Client: The target is a bacterial YCII-related domain-containing protein: MSVFALHYTYGGPPELLAEHRPAHRAFLRELHERGVNLASGPLGDDAALVVLEAADAAEVERLIQDDPLVVHGVVTEHTVREWSVTIGAVGGA

The starting antibody Fv, numbered sequentially along each chain, is: VH: QVQLVQSGAEVKKPGASVKVSCKAFGYSLTYDLIHWVRQAPGQGLEWVGWIAFKNGKTNYAQKFQGRVTMTRDTSISTAYMELSRLRSDDTAVYYCARLGFFPSNPTIWGQGTMVTVSS VL: DIQMTQSPSSVSASVGDRVTIACRASESIYNLLNWYQQRPGKAPQLLIYAAKYLRSGVPSRFSGSGSGTDFTLTINSLQPEDFATYYCQQYFRDPRTFGGGTKLEIK

Here is the predicted structure of the unmutated complex.
């Protein structure tokens, strides 16, 4: 299992983000409860960082297909990069 | 085929405890929440709580706090729910379930375990 | 806790009828609502998630609508296999509460 940094870039009208953000937060909360989403939050008004534990990048790509912000086209670009945590800790256990 | 298989029916006296098992076949529970939901005869569904299979974290409905304990054994892909200090109104079918959110995370229910509490 | 209220508690209808079942949340749950079908003696099965999206394999005669606090499940052209009890459930936050159920009886 590896840790990944998932960066979202949002596009489209702010009303679309506002409409789907609550379901998106429920999606990330579910992943957090499962131990997959180690930490997540907005980066300003138009982006987000999500730190995930997964087997590989392909699993991360599959997981985000269920994210309401991806499904409804609010996320216009994303990147997935493996992150080697060498100092500090992310997540609870 | 994927399924959740629960332990058999139990008959208990008031004040006893019951422990119901829920074993997964055909898939890995590693990243799942296993929910427990009960249904008294002729009544609706009542959420009891969940256990996160990866790390053993739990969240219980307040009504059951202090009487329910959920555990899991990762080596045999099995979740457990124990309910203590049983009373007659705990008589119900107890289901374990993976409650899916989205198309790629399908919902799977166990067959249910009848727990009867009678004197 | 978010309380979920279903109405009616039971309904009798004939094959071919259109049936509508209501679910009301005590506070906004946005679109985070599931609909389940439970046939007698069986575990519940998911029909609809996020208020309006059909689970794969669910017949198109089922539909869901609503957001916020008021939701409906509609069955067009009722079939004999639709005789069951229907539950809504919110999953916006824990406890993930269910509605009281609506028993659909075929006349």
């Amino acid at each position: 299992m590896s840790v990944f940094a998932l960066h979202y870039t949002y596009g489209g009208p702010p009303e679309l983000l506002a409409e789907h953000r609550p379901a998106h937060r429920a999606f990330l909360r579910e992943l957090h409860e499962r131990g997959v989403n180690l930490a997540s939050g907005p980066l300003g008004d138009d982006a987000a960082l999500v730190v995930l534990e997964a087997a590989d990048a392909a699993e991360v790509e599959r997981l985000i297909q269920d994210d309401p912000l991806v499904v409804h086209g609010v996320v216009t670009e994303h990147t997935v990069r493996e992150w080697s945590v060498t100092i500090g800790a992310v997540g609870g256990a | 085929q994927v399924q959740l298989v629960q332990s058999g029916a139990e008959v208990k006296k008031p004040g006893a405890s019951v422990k119901v098992s829920c074993k997964a076949f055909g898939y890995s529970l590693t990243y799942d929440l296993i929910h427990w939901v009960r249904q008294a005869p002729g009544q609706g569904l009542e959420w009891v709580g969940w256990i996160a299979f990866k790390n053993g974290k739990t969240n219980y409905a307040q009504k059951f706090q202090g009487r329910v304990t959920m555990t899991r054994d990762t080596s045999i892909s099995t979740a457990y729910m124990e309910l203590s200090r049983l009373r007659s109104d705990d008589t119900a079918v107890y289901y374990c379930a993976r409650l899916g959110f989205f198309p790629s995370n399908p919902t799977i229910w166990g067959q249910g375990t009848m727990v009867t509490v009678s004197s | 806790d978010i309380q979920m209220t279903q109405s009616p508690s039971s309904v009798s209808a004939s094959v071919g009828d259109r049936v509508t079942i209501a679910c009301r949340a005590s506070e906004s749950i946005y679109n985070l609502l599931n609909w389940y079908q439970q046939r007698p003696g069986k575990a519940p099965q998911l029909l609809i998630y996020a208020a309006k999206y059909l689970r794969s394999g669910v017949p198109s005669r089922f539909s869901g609508s609503g957001s916020g606090t008021d939701f409906t499940l509609t069955i067009n052209s009722l079939q004999p296999e639709d005789f069951a009890t229907y539950y809504c459930q919110q999953y916006f936050r824990d406890p993930r509460t269910f509605g009281g159920g609506t028993k659909l009886e075929i006349k």

Consultant: All the structures and binding outcomes here are computational predictions, and none has been measured.

Client: What does light L32V mean for binding?

Consultant: Predicted binding is essentially unaltered, so the starting design remains the parent. In CDR-L1, leucine rests against the target's helical Ala23 and Ala26. The shorter valine meets Pro22 instead, apparently an even trade of nonpolar contacts.

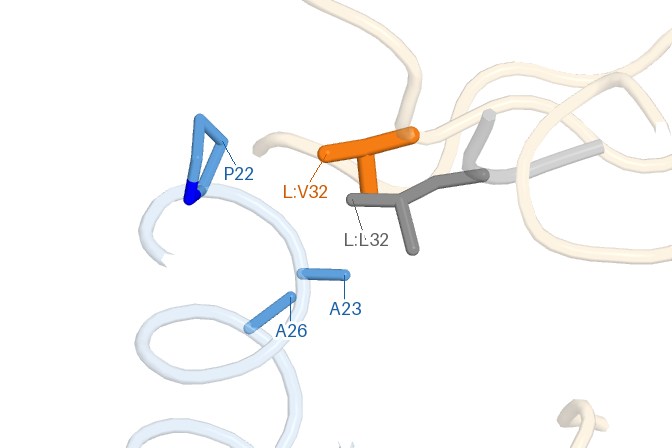
Light L32V, with the old side chain gray, the new one orange, and target Pro22, Ala23 and Ala26 blue. Throughout, dashed lines are the polar contacts of just the one model drawn; the description keeps to bonds found in a majority of the models.

Client: Briefly, heavy F102G and binding?

Consultant: It improves in the model, and this variant becomes the parent. The CDR-H3 phenylalanine lies against target Phe27, Asp66 and Pro68, whereas glycine only grazes Asp66. However, heavy Tyr31 gains contact with target Ala54 and Leu63 and a hydrogen bond to the Ala55 backbone. Glycine may let the binder settle better elsewhere.

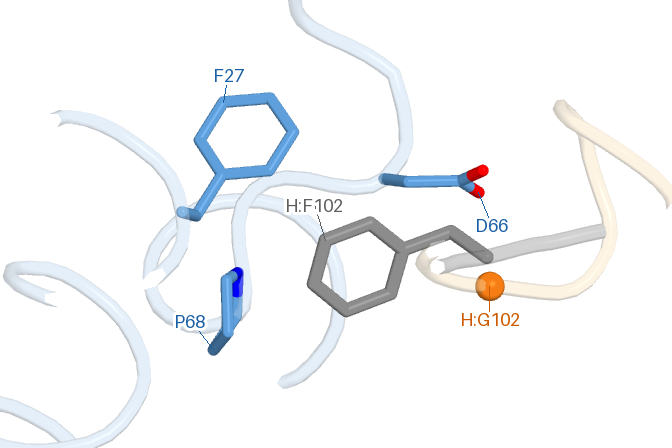
Heavy F102G with target Phe27, Asp66 and Pro68.

Client: Which binds more strongly, heavy A52D or the parent?

Consultant: The parent, by a wide predicted margin. Alanine in CDR-H2 touches target Arg34, and aspartate makes that a salt bridge. But the pose shifts, and despite some new contacts, heavy Tyr31 loses its packing against target Met1, Val36 and Ala54. The rearrangement seems to cost more than the charge pair returns.

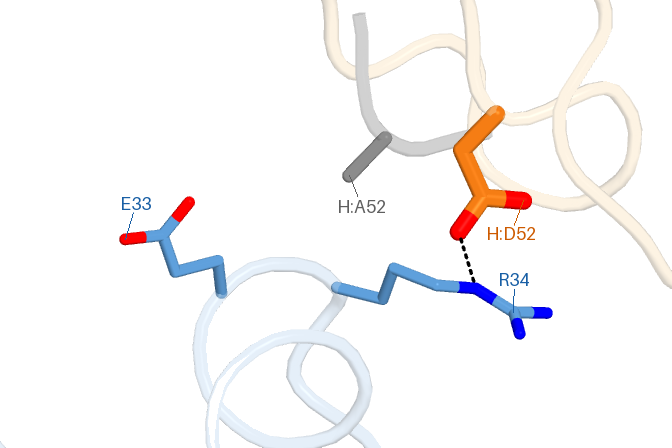
Heavy A52D with target Glu33 and Arg34.

Client: Would heavy G102A make the binder better?

Consultant: Probably not; it looks far worse. Alanine makes fuller contact with target Asp66, but heavy Tyr31 loses target Leu63 and heavy Lys54 loses target Met1. Such a cost for one methyl group suggests that the loop benefits from glycine's backbone freedom.

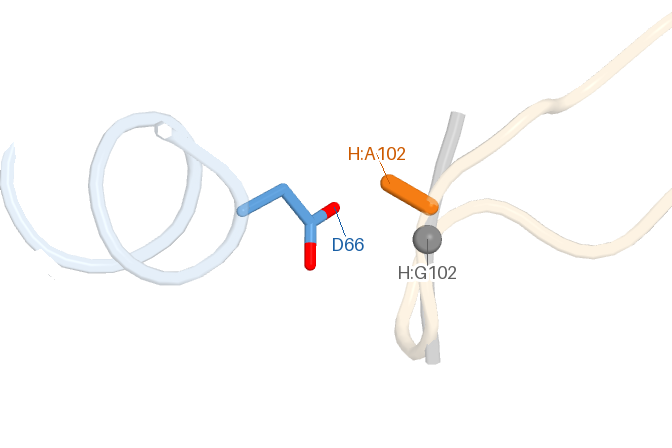
Heavy G102A with target Asp66.

Client: Judge heavy Y31L: what happens to binding?

Consultant: It is predicted to drop. This CDR-H1 tyrosine touches target Met1, Val36, Ala54, Glu59 and Leu63, and hydrogen-bonds to the Ala55 backbone. Leucine adds a hydrogen bond from its backbone to target Arg34 but gives up Ala54, Ala55 and Leu63, probably because it lacks tyrosine's reach and hydroxyl.

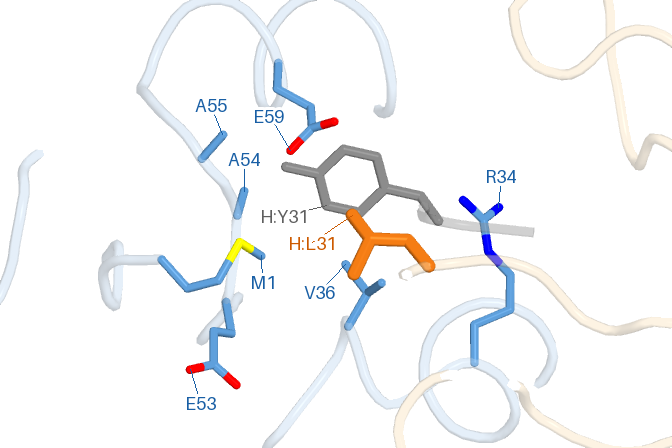
Heavy Y31L with target residues including Met1, Arg34, Val36 and Ala55.

Client: Summarise the effect of heavy Y31I.

Consultant: Reduced binding, as modelled. Isoleucine keeps target Val36, Glu59 and Leu63, but loses Met1, Ala54 and the hydrogen bond to Ala55. Heavy Pro103 gains contact with target Asp66 and Val71, which apparently does not compensate.

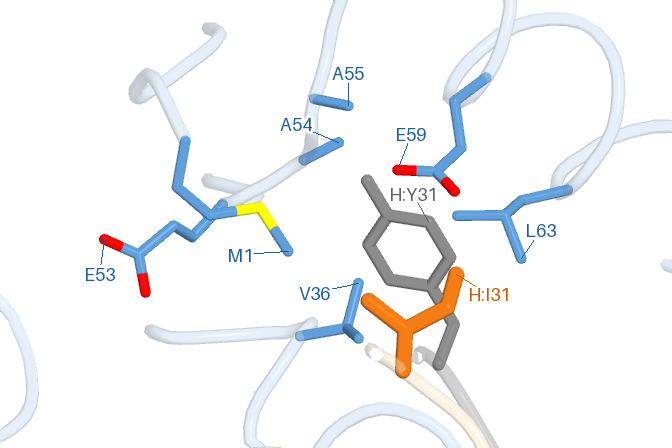
Heavy Y31I with target residues including Met1, Val36, Glu59 and Leu63.

Client: In short, heavy Y31V and binding?

Consultant: The prediction is severe impairment, so tyrosine stays. Of tyrosine's target partners, valine retains only Val36, while its backbone bonds to Arg34. The smallest of these three aliphatic replacements fares worst, suggesting that the site rewards reach beyond simple hydrophobicity.

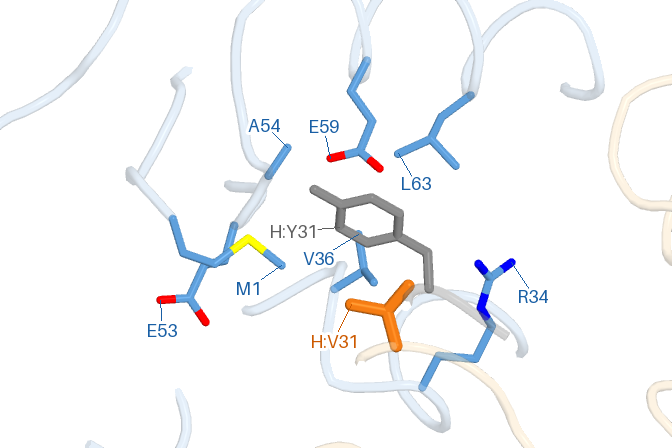
Heavy Y31V with target residues including Met1, Arg34 and Val36.

Client: How does heavy S104N rank against the parent?

Consultant: They look equivalent in the model, and serine is kept. Both residues hydrogen-bond from CDR-H3 to target Asp66 through backbone and side chain. Asparagine also leans against target Gln65 and Asp66, without evident benefit.

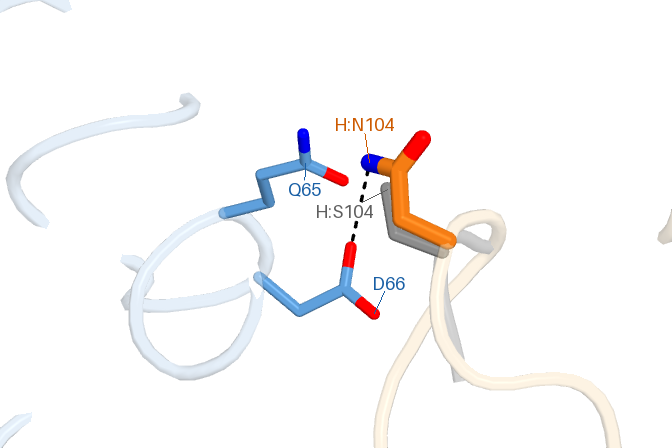
Heavy S104N with target Gln65 and Asp66.

Client: Would heavy G102R make a better binder?

Consultant: Probably not; predicted binding is far weaker. Where glycine only brushes target Asp66, arginine forms a salt bridge and bonds to its backbone. Yet heavy Asn105 loses its backbone hydrogen bond to that aspartate, and heavy Phe101 loses target Ala26. The charge is complementary, but accommodating it seems to disturb the loop.

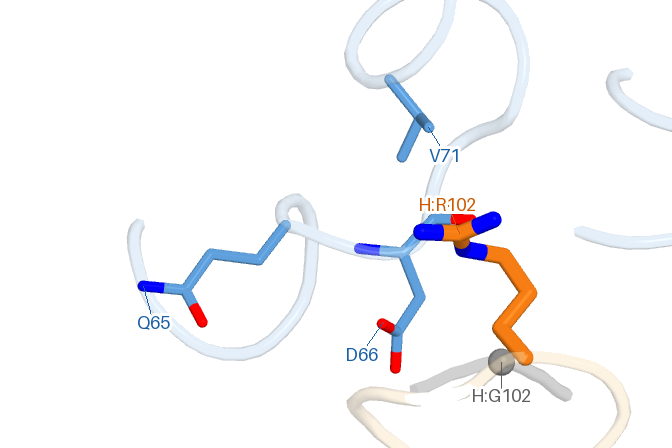
Heavy G102R with target Gln65, Asp66 and Val71.

Client: What is your judgement of heavy L29I?

Consultant: Predicted binding climbs, making this the new parent. Neither side chain has a lasting target contact, but nearby heavy Tyr31 changes partners. It leaves target Ala54, Ala55 and Glu59, meets Gly35, and hydrogen-bonds to Glu53 and, through its own backbone, Arg34. Isoleucine may act indirectly by reshaping CDR-H1.

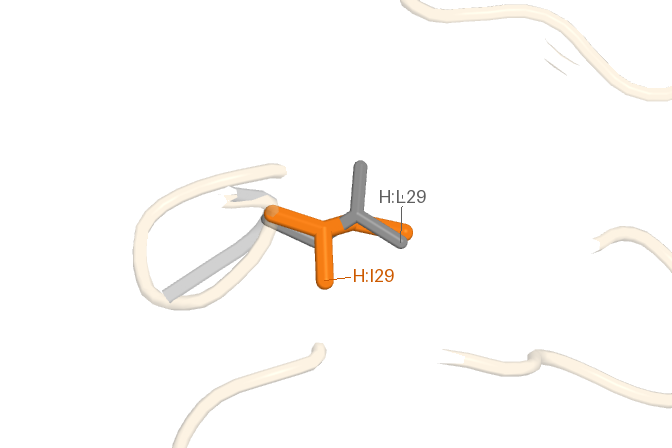
Heavy L29I, with the old binder overlaid on the new pose and no target residue near enough to draw.

Client: What is the binding consequence of heavy T107N?

Consultant: Greatly reduced binding is expected. Neither residue steadily touches the target, yet heavy Phe101 loses target Ala26, Phe27 and Glu30. Heavy Arg98 also comes near the like-charged target Arg34. Although new hydrogen bonds form elsewhere, the branched threonine may be needed to hold CDR-H3 in shape.

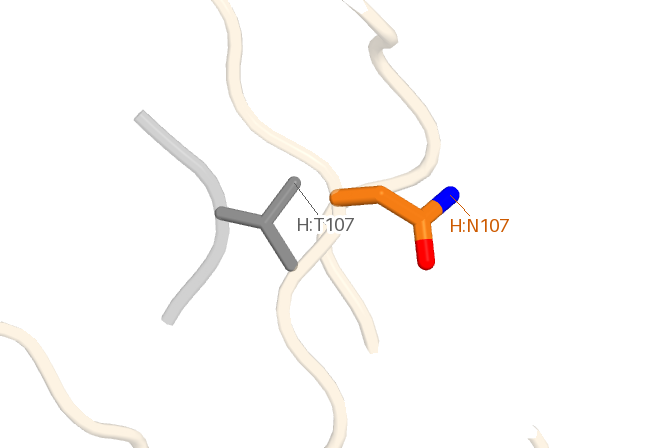
Heavy T107N, with no target residue near enough to draw.

Client: Briefly, what does light F92V do?

Consultant: It impairs predicted binding. The CDR-L3 phenylalanine covers target Pro22 and Ala26, while valine offers only a backbone hydrogen bond to Arg29. Heavy Phe101 loses target Ala26 too. Light Arg96 gains a salt bridge with target Glu33, but covering the nonpolar patch seems to matter more.

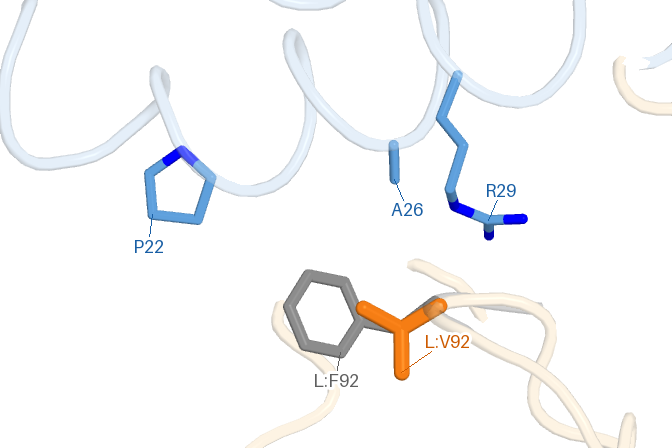
Light F92V with target Pro22, Ala26 and Arg29.

Client: Rank light N31E against the parent.

Consultant: The variant is predicted to bind more strongly and becomes the parent. Asparagine in CDR-L1 hardly reaches target Ala23 and His72. The longer glutamate hydrogen-bonds to His72, and a carboxylate is a good acceptor for histidine's ring NH, which plausibly explains the gain.

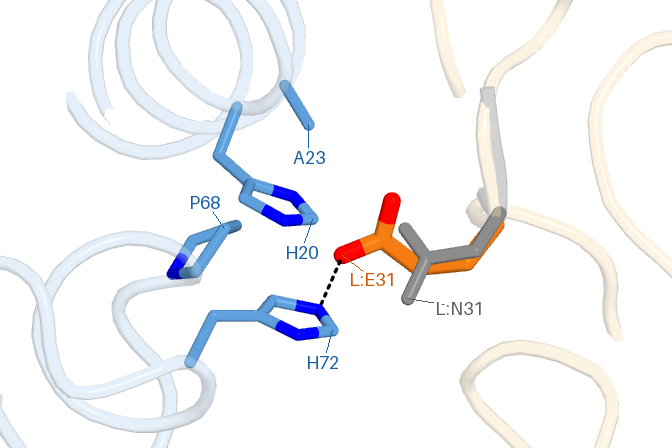
Light N31E with target His20, Ala23, Pro68 and His72.

Client: Would heavy N105Y improve the binder?

Consultant: Probably not; it looks unchanged, so asparagine stays. Either residue sits against target Arg34 from CDR-H3. Heavy Leu33 gains target Glu30, while heavy Phe101 exchanges target Ala26 for Asp66, and these changes may cancel out.

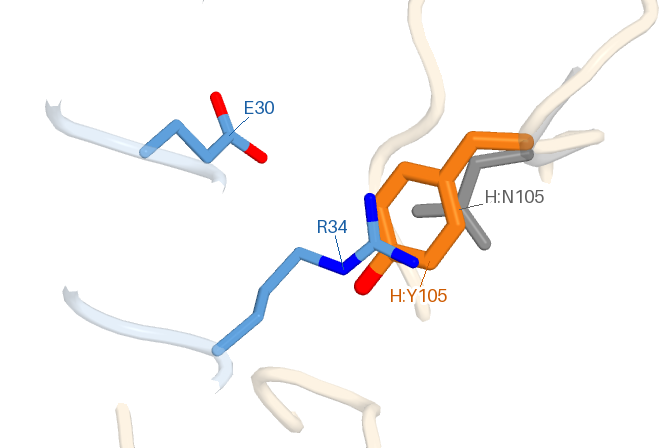
Heavy N105Y with target Glu30 and Arg34.

Client: Judge heavy S104M: does binding change?

Consultant: No, it holds steady in the prediction, and the parent stands. Methionine gives up serine's side-chain hydrogen bond to target Asp66 and its contact with Leu63, but lies along Arg62, Gln65 and Asp66. The backbone bond to Asp66 survives, as with asparagine, which may explain this position's tolerance.

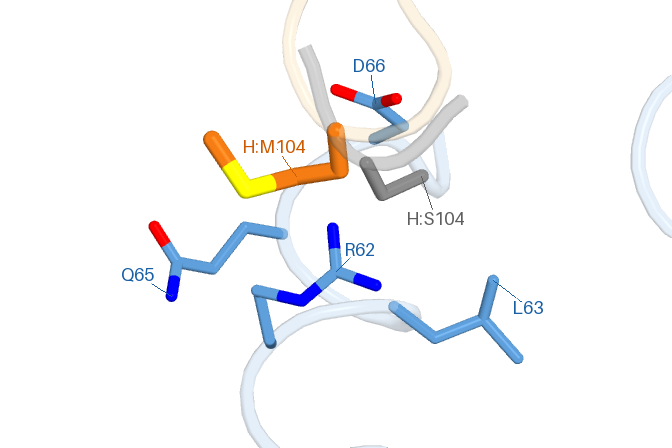
Heavy S104M with target Arg62, Leu63, Gln65 and Asp66.

Client: Sum up the effect of heavy G102F.

Consultant: Reduced predicted binding, so glycine remains. Restoring phenylalanine turns a glancing contact with target Asp66 into packing against Phe27 and Asp66, but neighbouring heavy Phe101 loses target Ala26 and Phe27. One ring appears to gain at the other's expense.

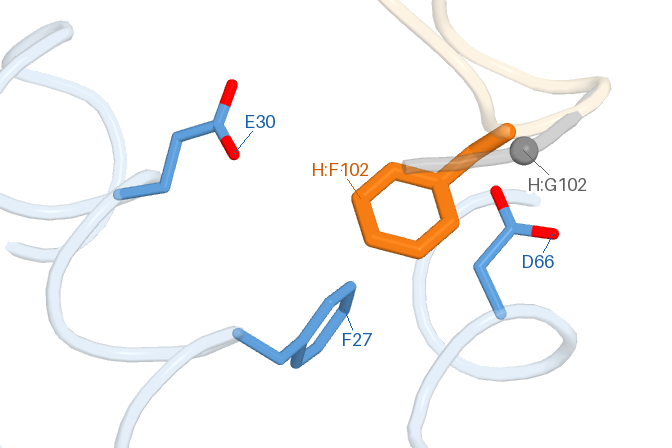
Heavy G102F with target Phe27, Glu30 and Asp66.

Client: Which design ranks best overall?

Consultant: The one carrying heavy L29I/F102G and light N31E, predicted to bind far better than the start: VH: QVQLVQSGAEVKKPGASVKVSCKAFGYSITYDLIHWVRQAPGQGLEWVGWIAFKNGKTNYAQKFQGRVTMTRDTSISTAYMELSRLRSDDTAVYYCARLGFGPSNPTIWGQGTMVTVSS VL: DIQMTQSPSSVSASVGDRVTIACRASESIYELLNWYQQRPGKAPQLLIYAAKYLRSGVPSRFSGSGSGTDFTLTINSLQPEDFATYYCQQYFRDPRTFGGGTKLEIK

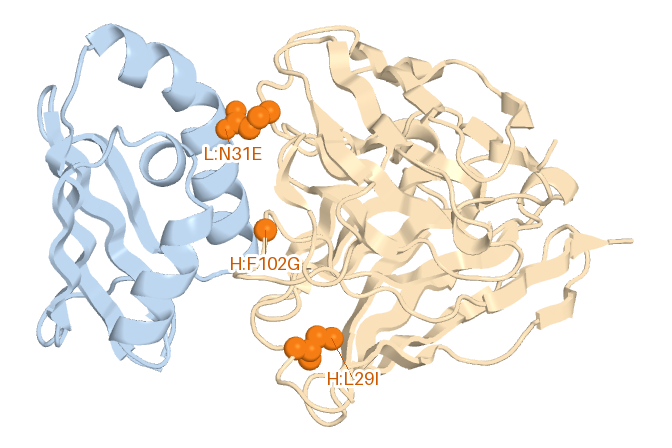
The final complex, with the target pale blue, the binder pale orange and side chains that differ from the start as orange spheres.

Client: What does this target want from a binder?

Consultant: The predictions favor aromatic side chains in two areas. Heavy Tyr31 covers target Met1, Gly35 and Val36 in the loops and hydrogen-bonds to Arg34 and Glu53. Heavy Phe101 and light Phe92 cover the helical face bearing target Pro22, Ala26 and Phe27, alongside light Tyr30 and Leu32.

Among polar contacts, they favor glutamate at light 31 for target His72. The backbone of heavy 104 holds target Asp66 whether the residue is serine, asparagine or methionine. Heavy Lys54 and light Arg96 form salt bridges with target Glu53 and Glu30, respectively, and heavy Leu33 and Trp50 rest on target Glu33, though no variant tests those four positions.

The predictions also favor residues with little direct contact: isoleucine at heavy 29, glycine at heavy 102 and threonine at heavy 107. They argue against smaller aliphatic residues at heavy 31 or light 92, and against charges at heavy 52 or 102 that gain a salt bridge while disrupting the surrounding packing.